# Minibinder variants against a bacteriophage Mu GpT domain-containing protein

The binder covers an exposed strand edge and the neighboring helical surface of a bacteriophage Mu GpT domain-containing protein from Pseudomonadota. The site offers backbone groups for strand pairing, a patch of nonpolar side chains and a cluster of basic residues at one end. All structures here are computed, and every statement about binding rests on prediction rather than measurement.

Target sequence: MIVNKGTLTALGTGFKTHFQSGLGMHEPMYRPFVTEVTSTTSKEEYGWLGKMPRMREWIGDRVLHGLAVHGYTIRNRKFELSVEVSRDDIEDDNLGVYSPMFQEMGESTAAHPNELVFGLIKGGLTTKCYDGQYYFDTDHPVIGSDGATGSQSNLQTGAGAPWYLMALNRAIKPVLFQKRRDYQFRALTDLDSERVFMTDTFVYGTDARLNVGFSLWQLAYASKGDLDATNFNAAYAAMMGRTGDHGRPLGIMPTHLVVPPSLREAAQEIVGVERLANGATNPNKGLVQVVVVPWLV

Starting binder, 75 residues: RTFDGVRFGFSRFPEPDPDSDGLRLVLRASVHVSMPGEPDVNLSAEVASPDDDVVIDFEFEIGGHHFRIRFRVHD

In silico complex, binder last:
Amino acid sequence: MIVNKGTLTALGTGFKTHFQSGLGMHEPMYRPFVTEVTSTTSKEEYGWLGKMPRMREWIGDRVLHGLAVHGYTIRNRKFELSVEVSRDDIEDDNLGVYSPMFQEMGESTAAHPNELVFGLIKGGLTTKCYDGQYYFDTDHPVIGSDGATGSQSNLQTGAGAPWYLMALNRAIKPVLFQKRRDYQFRALTDLDSERVFMTDTFVYGTDARLNVGFSLWQLAYASKGDLDATNFNAAYAAMMGRTGDHGRPLGIMPTHLVVPPSLREAAQEIVGVERLANGATNPNKGLVQVVVVPWLV
Amino acid sequence: RTFDGVRFGFSRFPEPDPDSDGLRLVLRASVHVSMPGEPDVNLSAEVASPDDDVVIDFEFEIGGHHFRIRFRVHD
Repeated sequence: MIVNKGTLTALGTGFKTHFQSGLGMHEPMYRPFVTEVTSTTSKEEYGWLGKMPRMREWIGDRVLHGLAVHGYTIRNRKFELSVEVSRDDIEDDNLGVYSPMFQEMGESTAAHPNELVFGLIKGGLTTKCYDGQYYFDTDHPVIGSDGATGSQSNLQTGAGAPWYLMALNRAIKPVLFQKRRDYQFRALTDLDSERVFMTDTFVYGTDARLNVGFSLWQLAYASKGDLDATNFNAAYAAMMGRTGDHGRPLGIMPTHLVVPPSLREAAQEIVGVERLANGATNPNKGLVQVVVVPWLV
Repeated sequence: RTFDGVRFGFSRFPEPDPDSDGLRLVLRASVHVSMPGEPDVNLSAEVASPDDDVVIDFEFEIGGHHFRIRFRVHD
């Protein structure tokens, strides 16, 4: 095949078609966990967080003032994945090997947001949120009904694999997905470029500009204790009993029990079974939806 | 012929830094490629970096072809 601008463009169109096919193959798991947000300026990143529905009601004036002074921002990042295509392979018409690569590039690109979101959740024991505490922590500051500074926990410490209880039925979700630029297919095929001259290769790939960060800690609870009915009901009660400053009820209702694969059976035994092992009716049946997440391992 | 299996793994996540109380960013990438009559290619790498520009390059040959796959995260 003759290598010129026209043939390189035609190849790029074909590779993009394989990429798009792969991108659309699977429904992503992360979407129920995120609120999508856009960044406009560095000063407005605090502003858009303060404009989220119910945010002002939940975090109170003292925290909003602290955000005005210190800020809370999610810095977007560029993510790139590319494949080099040699000039020789084009000239020799050895292109059939690239089609599966660009299809897999599409599939892996579609999976990347799952990796980001569930990787963030897994890191929530050591990643700060808007109040300066780790997202899952034992001592989130709250002013009590008596006016004194107190705290609330959304973490049960322990040695076990973490499992999570989440409220996903609100406009604000536990994770903020900042998307400045969605995934796009691109090519570096300029025959006059130094890179093409030096390497005798063309680059086809995808990039995006995005990131993830935590929102309201009140929407989630993490436990490193055993996943059993006692600890599940304690987590459920903790979330239902959440208050803002001065004892204001938040009306949170947990909706999802989120577990790594190793805890799938334990989760179903708590909320899935009709009868407990002792023959009694299961009072927790259907209370929340179980979500088994491969990326929490 | 062509590949009968291609899989890319690509993730970026924070993990506890063994040398401090903070977090470090890790880029993890993997490539699996299989072609009839050829040994499989299985490559993986992790790069832990506090910096803004992290690159993992895989270069390999299979079926008489040379390939380079690049994974990158930056500002």

In the starting complex, the binder's fifth strand pairs with target Lys78, Glu80, Ser82 and Glu84, while binder Phe3, Phe8 and Phe67 rest against the helical surface. Each variant is made from the working design, the best one up to that point, and compared with it. All replacements are in the binder.

## 1. Position 14

Changing proline 14 to aspartate is predicted to boost binding greatly. The proline, in the first strand, only grazes target Thr127, whereas the aspartate forms a salt bridge with target Arg77. This charge pairing probably outweighs the lost contact between binder Leu23 and target Thr126. The variant becomes the working design.

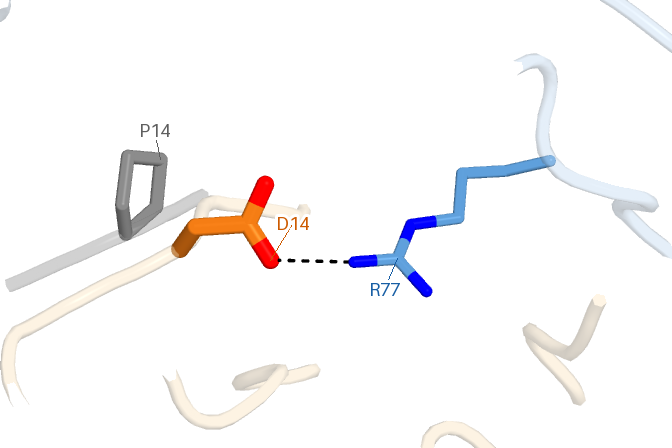
Proline 14 to aspartate beside target Arg77, with the old binder laid onto the new pose, the old side chain gray, the new one orange and the target blue. These views use one predicted model apiece and draw its polar contacts as dashes; some don't hold up in repeat predictions, and the text doesn't count them.

## 2. Position 1

With arginine 1 changed to lysine, predicted binding is essentially unchanged. Both side chains are positive, and from this loop position each only brushes target Val97. Arg1 stays.

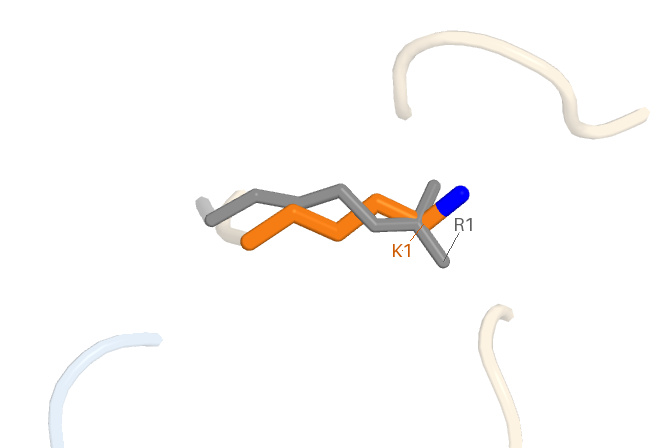
Arginine 1 to lysine, with no target residue near enough to draw.

## 3. Positions 52, 68 and 71

The combination of aspartate 52 to glutamate, arginine 68 to valine and phenylalanine 71 to leucine ranks lower and is set aside. Loop position 52 loses its salt bridges to target Arg75 and Arg77. Val68 keeps the backbone pairing with target Glu84 but cannot form the salt bridge, and Leu71 touches target Phe79 as well as Leu81. Nearby, binder His74 loses its hydrogen bond to target Glu80. The accumulated polar losses may be responsible, but no single replacement is isolated.

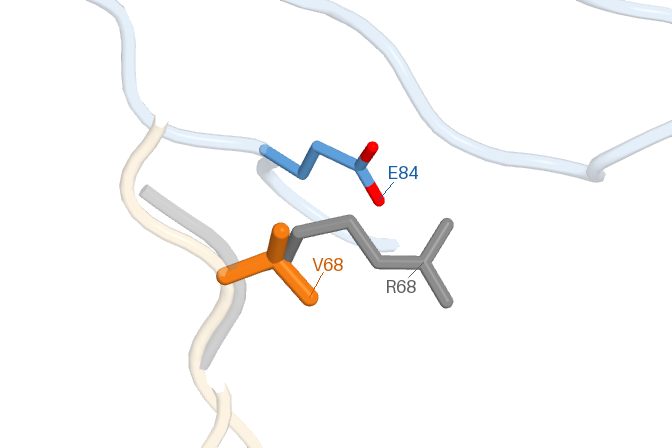
Arginine 68 to valine beside target Glu84.

## 4. Position 8

Predicted binding is reduced when phenylalanine 8 goes to asparagine. This first-strand residue keeps its backbone hydrogen bond to target Glu104 but no longer reaches target Met105. A small polar amide is probably a poor cover for the nonpolar helix face, and Phe8 is retained.

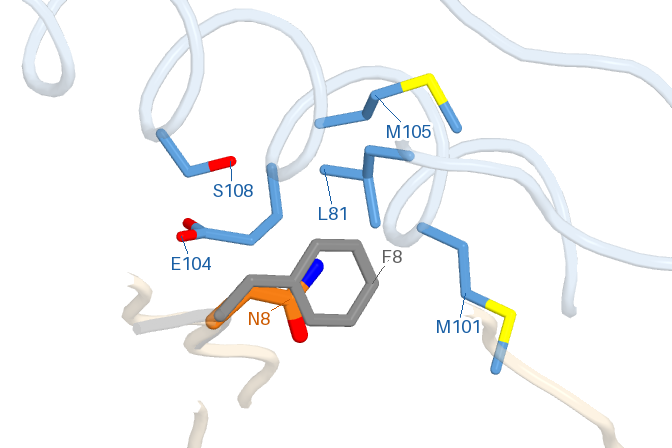
Phenylalanine 8 to asparagine among target Leu81, Met101, Glu104, Met105 and Ser108.

## 5. Positions 3, 25 and 72

Together, phenylalanine 3 to tryptophan, leucine 25 to glutamine and arginine 72 to isoleucine are predicted to diminish binding sharply. Trp3 still lies against target Val97, Pro100 and Met101, and adds a hydrogen bond to the Val97 backbone. In the second strand, Gln25 trades packing against target Arg77 for a hydrogen bond, while Ile72 preserves the pairing with target Glu80.

Elsewhere, binder Thr2, Val6 and Arg12 lose contacts with target Gly96, Pro100 and Asn211, respectively, although binder Phe8 and Ile69 gain packing. The larger ring may displace the binder's N-terminal segment, but the cause cannot be assigned to one replacement. None is kept.

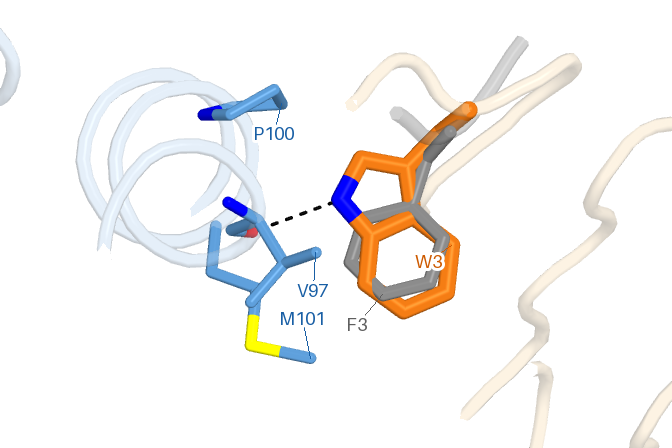
Phenylalanine 3 to tryptophan beside target Val97, Pro100 and Met101.

## 6. Position 8

Changing phenylalanine 8 to tyrosine leaves predicted binding about the same. The ring keeps its contacts with target Glu104 and Met105, reaches target Leu81, Met101 and Ser108, and gains a hydrogen bond to the Met101 backbone. Set beside the asparagine result, this suggests that the aromatic ring matters and the hydroxyl adds little. Phe8 stays.

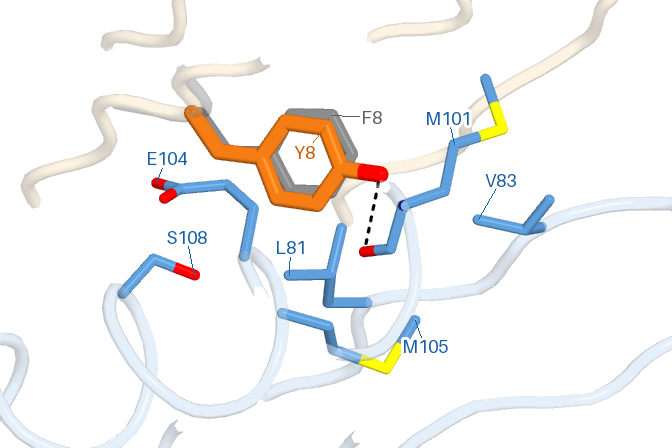
Phenylalanine 8 to tyrosine among target Leu81, Val83, Met101, Glu104, Met105 and Ser108.

## 7. Positions 7, 60 and 65

A variant combining arginine 7 to isoleucine, phenylalanine 60 to glutamine and histidine 65 to serine is computed to be unfavorable and is dropped. Position 7 only skims target Glu104 either way. Gln60, in the fourth strand, gives up the ring's contact with target Met101, and Ser65 exchanges packing against target Asn94 and Val97 for a hydrogen bond to Asn94. Thinner coverage of the nonpolar patch is a plausible cause, though the replacements are not tested separately.

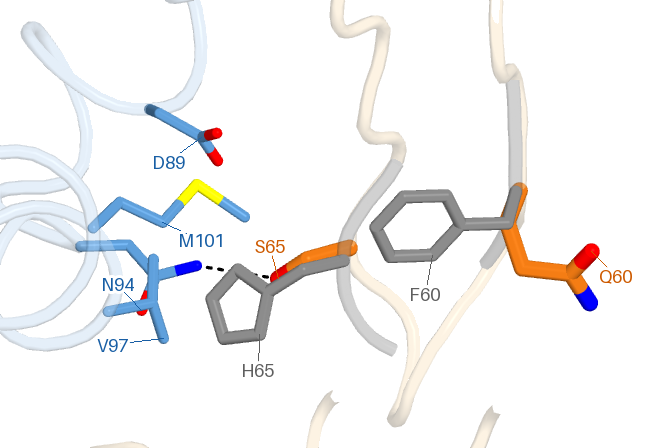
Histidine 65 to serine and phenylalanine 60 to glutamine, with target Asp89, Asn94, Val97 and Met101.

## 8. Position 70

The replacement of arginine 70 to glutamine is computed to be neutral and is not adopted. Both residues pair with target Ser82 through the backbone, an interaction that needs no side-chain charge.

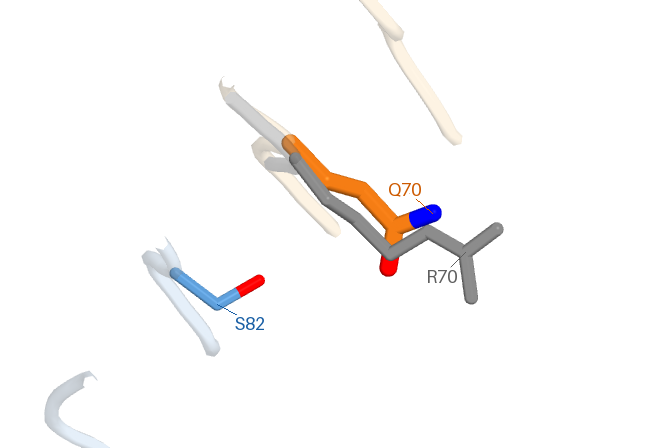
Arginine 70 to glutamine beside target Ser82.

## 9. Position 12

Predicted binding is improved by changing arginine 12 to histidine. The arginine, in the first strand, touches target Leu116 and hydrogen-bonds to target Asn211, but it also puts a positive charge against target Arg77. The shorter, mostly neutral histidine instead hydrogen-bonds to target His112. Relief of repulsion and the new bond may both contribute, even though binder Asp52 loses its salt bridge to target Arg77. His12 joins Asp14 in the working design.

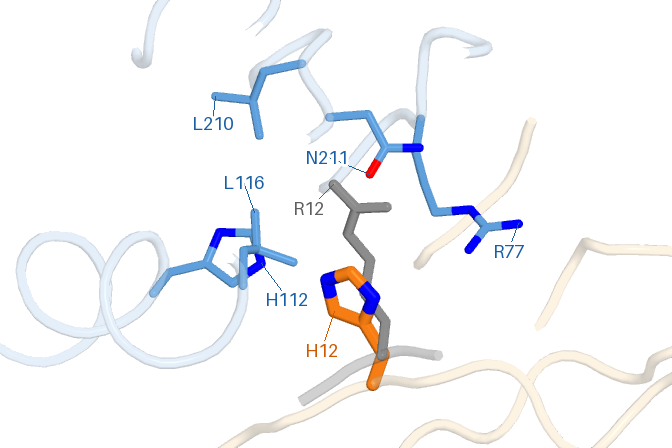
Arginine 12 to histidine among target Arg77, His112, Leu116, Leu210 and Asn211.

## 10. Position 59

Changing glutamate 59 to proline makes no clear difference to predicted binding. Neither residue has a lasting contact with the target. Proline often disrupts strands, yet it appears tolerated at this spot in the fourth. The working design is left as it is.

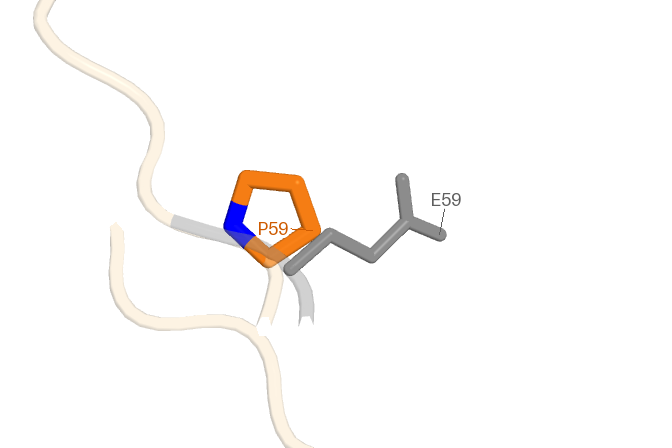
Glutamate 59 to proline, with no target residue near enough to draw.

## 11. Position 2

The threonine 2 to glutamine variant ranks level with the working design. The threonine's hydrogen bond to the backbone of target Gly96 gives way to a glancing contact, which suggests that this loop interaction contributes little. Thr2 remains.

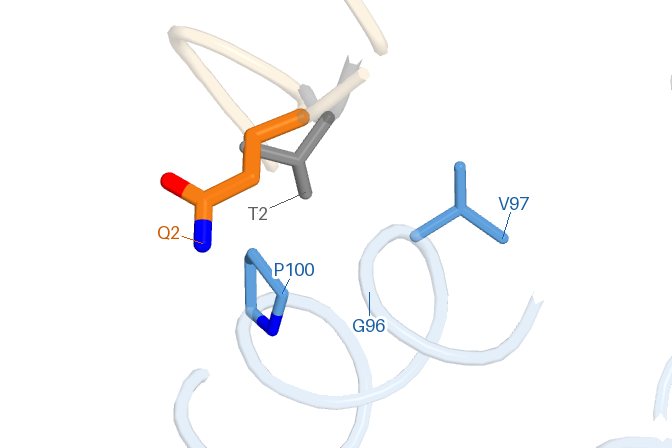
Threonine 2 to glutamine near target Gly96, Val97 and Pro100.

## 12. Position 70

With arginine 70 changed to lysine, predicted binding is unchanged. As with glutamine, the backbone pairing with target Ser82 persists, so the side chain seems secondary here. Arg70 stays.

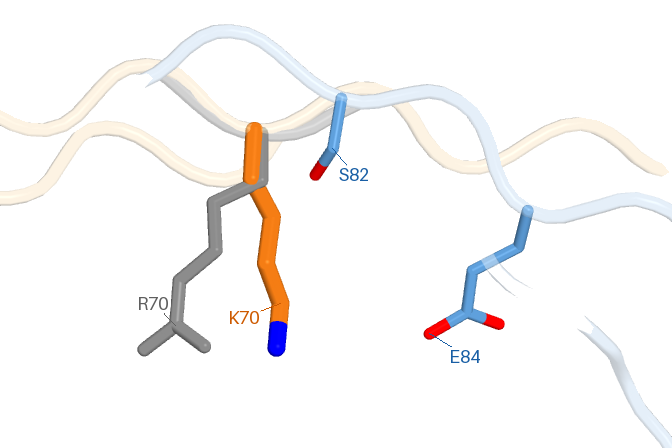
Arginine 70 to lysine near target Ser82 and Glu84.

## 13. Position 68

Changing arginine 68 to histidine is computed to have little effect and is not carried forward. A hydrogen bond takes the place of the salt bridge to target Glu84, while packing and backbone pairing survive. A full positive charge therefore appears dispensable.

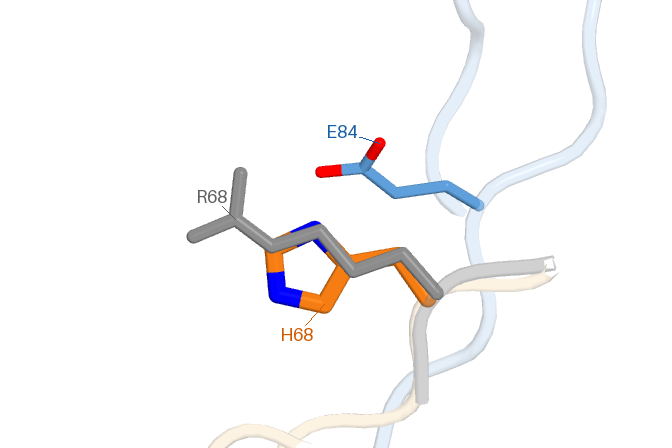
Arginine 68 to histidine beside target Glu84.

## 14. Position 74

Predicted binding holds steady when histidine 74 goes to arginine. The hydrogen bond to target Glu80 disappears and a positive charge approaches target Lys78, but backbone pairing with that lysine remains. The side-chain contacts would suggest a penalty, and none is evident. His74 is retained.

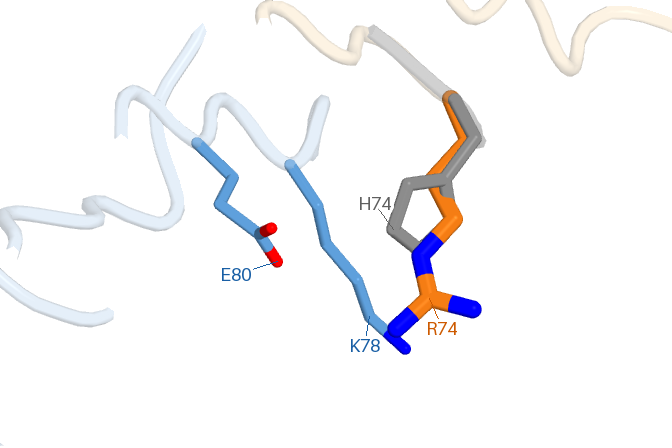
Histidine 74 to arginine beside target Lys78 and Glu80.

## 15. Positions 10, 52 and 59

With phenylalanine 10 to valine, aspartate 52 to glycine and glutamate 59 to proline combined, the variant ranks higher, and all three enter the working design. In the first strand, Val10 still touches target Phe79 but no longer reaches target Ser108 or His112. Gly52 gives up the salt bridge to target Arg75, and Pro59 stays clear of the target.

These contacts do not explain the gain. Pro59 is neutral alone, which points toward the other replacements or the combination. The result also cautions against blaming variant 3 on the lost salt bridges of Asp52 alone.

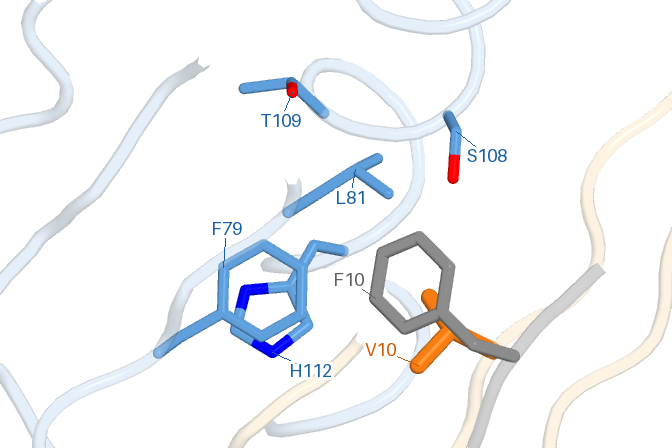
Phenylalanine 10 to valine among target Phe79, Leu81, Ser108, Thr109 and His112.

## 16. Position 12

Changing histidine 12 to methionine is predicted to diminish binding. Methionine lies against target His112 and Leu116 as histidine does, but loses the hydrogen bond to His112. Arginine also lacks that bond and ranks below histidine, so the position probably rewards this particular polar contact beyond the removal of charge. His12 stays.

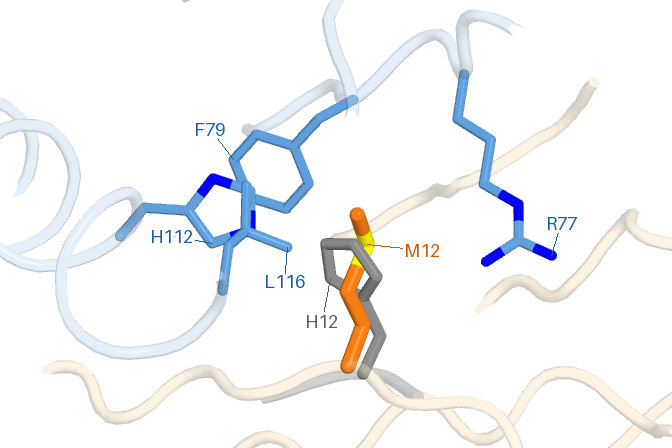
Histidine 12 to methionine among target Arg77, Phe79, His112 and Leu116.

## The resulting design

Variant 15 is the best overall, with predicted binding greatly improved over the start and a confidently modelled interface. It carries Val10, His12, Asp14, Gly52 and Pro59.

Final sequence: RTFDGVRFGVSHFDEPDPDSDGLRLVLRASVHVSMPGEPDVNLSAEVASPDGDVVIDFPFEIGGHHFRIRFRVHD

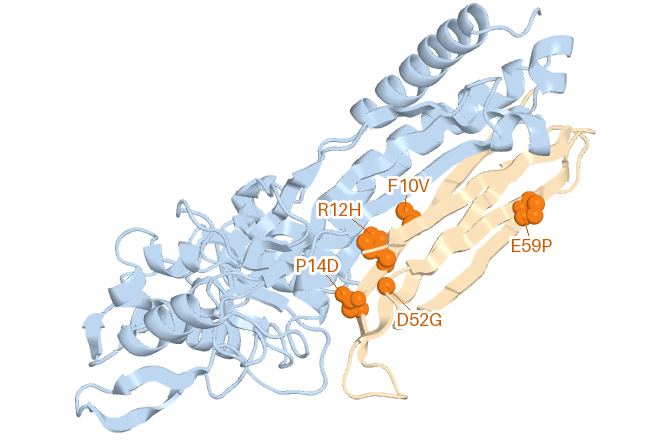
The whole final complex, with the target pale blue, the binder pale orange and the side chains that differ from the start as orange spheres.

## What this target wants from a binder

The predictions favor a binder strand whose positions 68, 70, 72 and 74 pair with target Glu84, Ser82, Glu80 and Lys78. The backbone seems to do most of this work, since single polar replacements at 68, 70 and 74 are neutral.

Near target Arg77, the favored residues are an acidic side chain at binder position 14 and a histidine at 12 that can hydrogen-bond to target His112. Arginine and methionine at 12 both fare worse. The best design needs neither a large ring at 10 nor an acid at 52.

Over target Leu81, Val97, Met101 and Met105, the predictions favor nonpolar cover, supplied by binder Phe3, Val6, Phe8, Phe60, Phe67 and Phe71. The evidence is clearest at position 8, where phenylalanine or tyrosine serves and a small polar side chain is best avoided. An added hydrogen bond on this patch is no assurance of better predicted binding.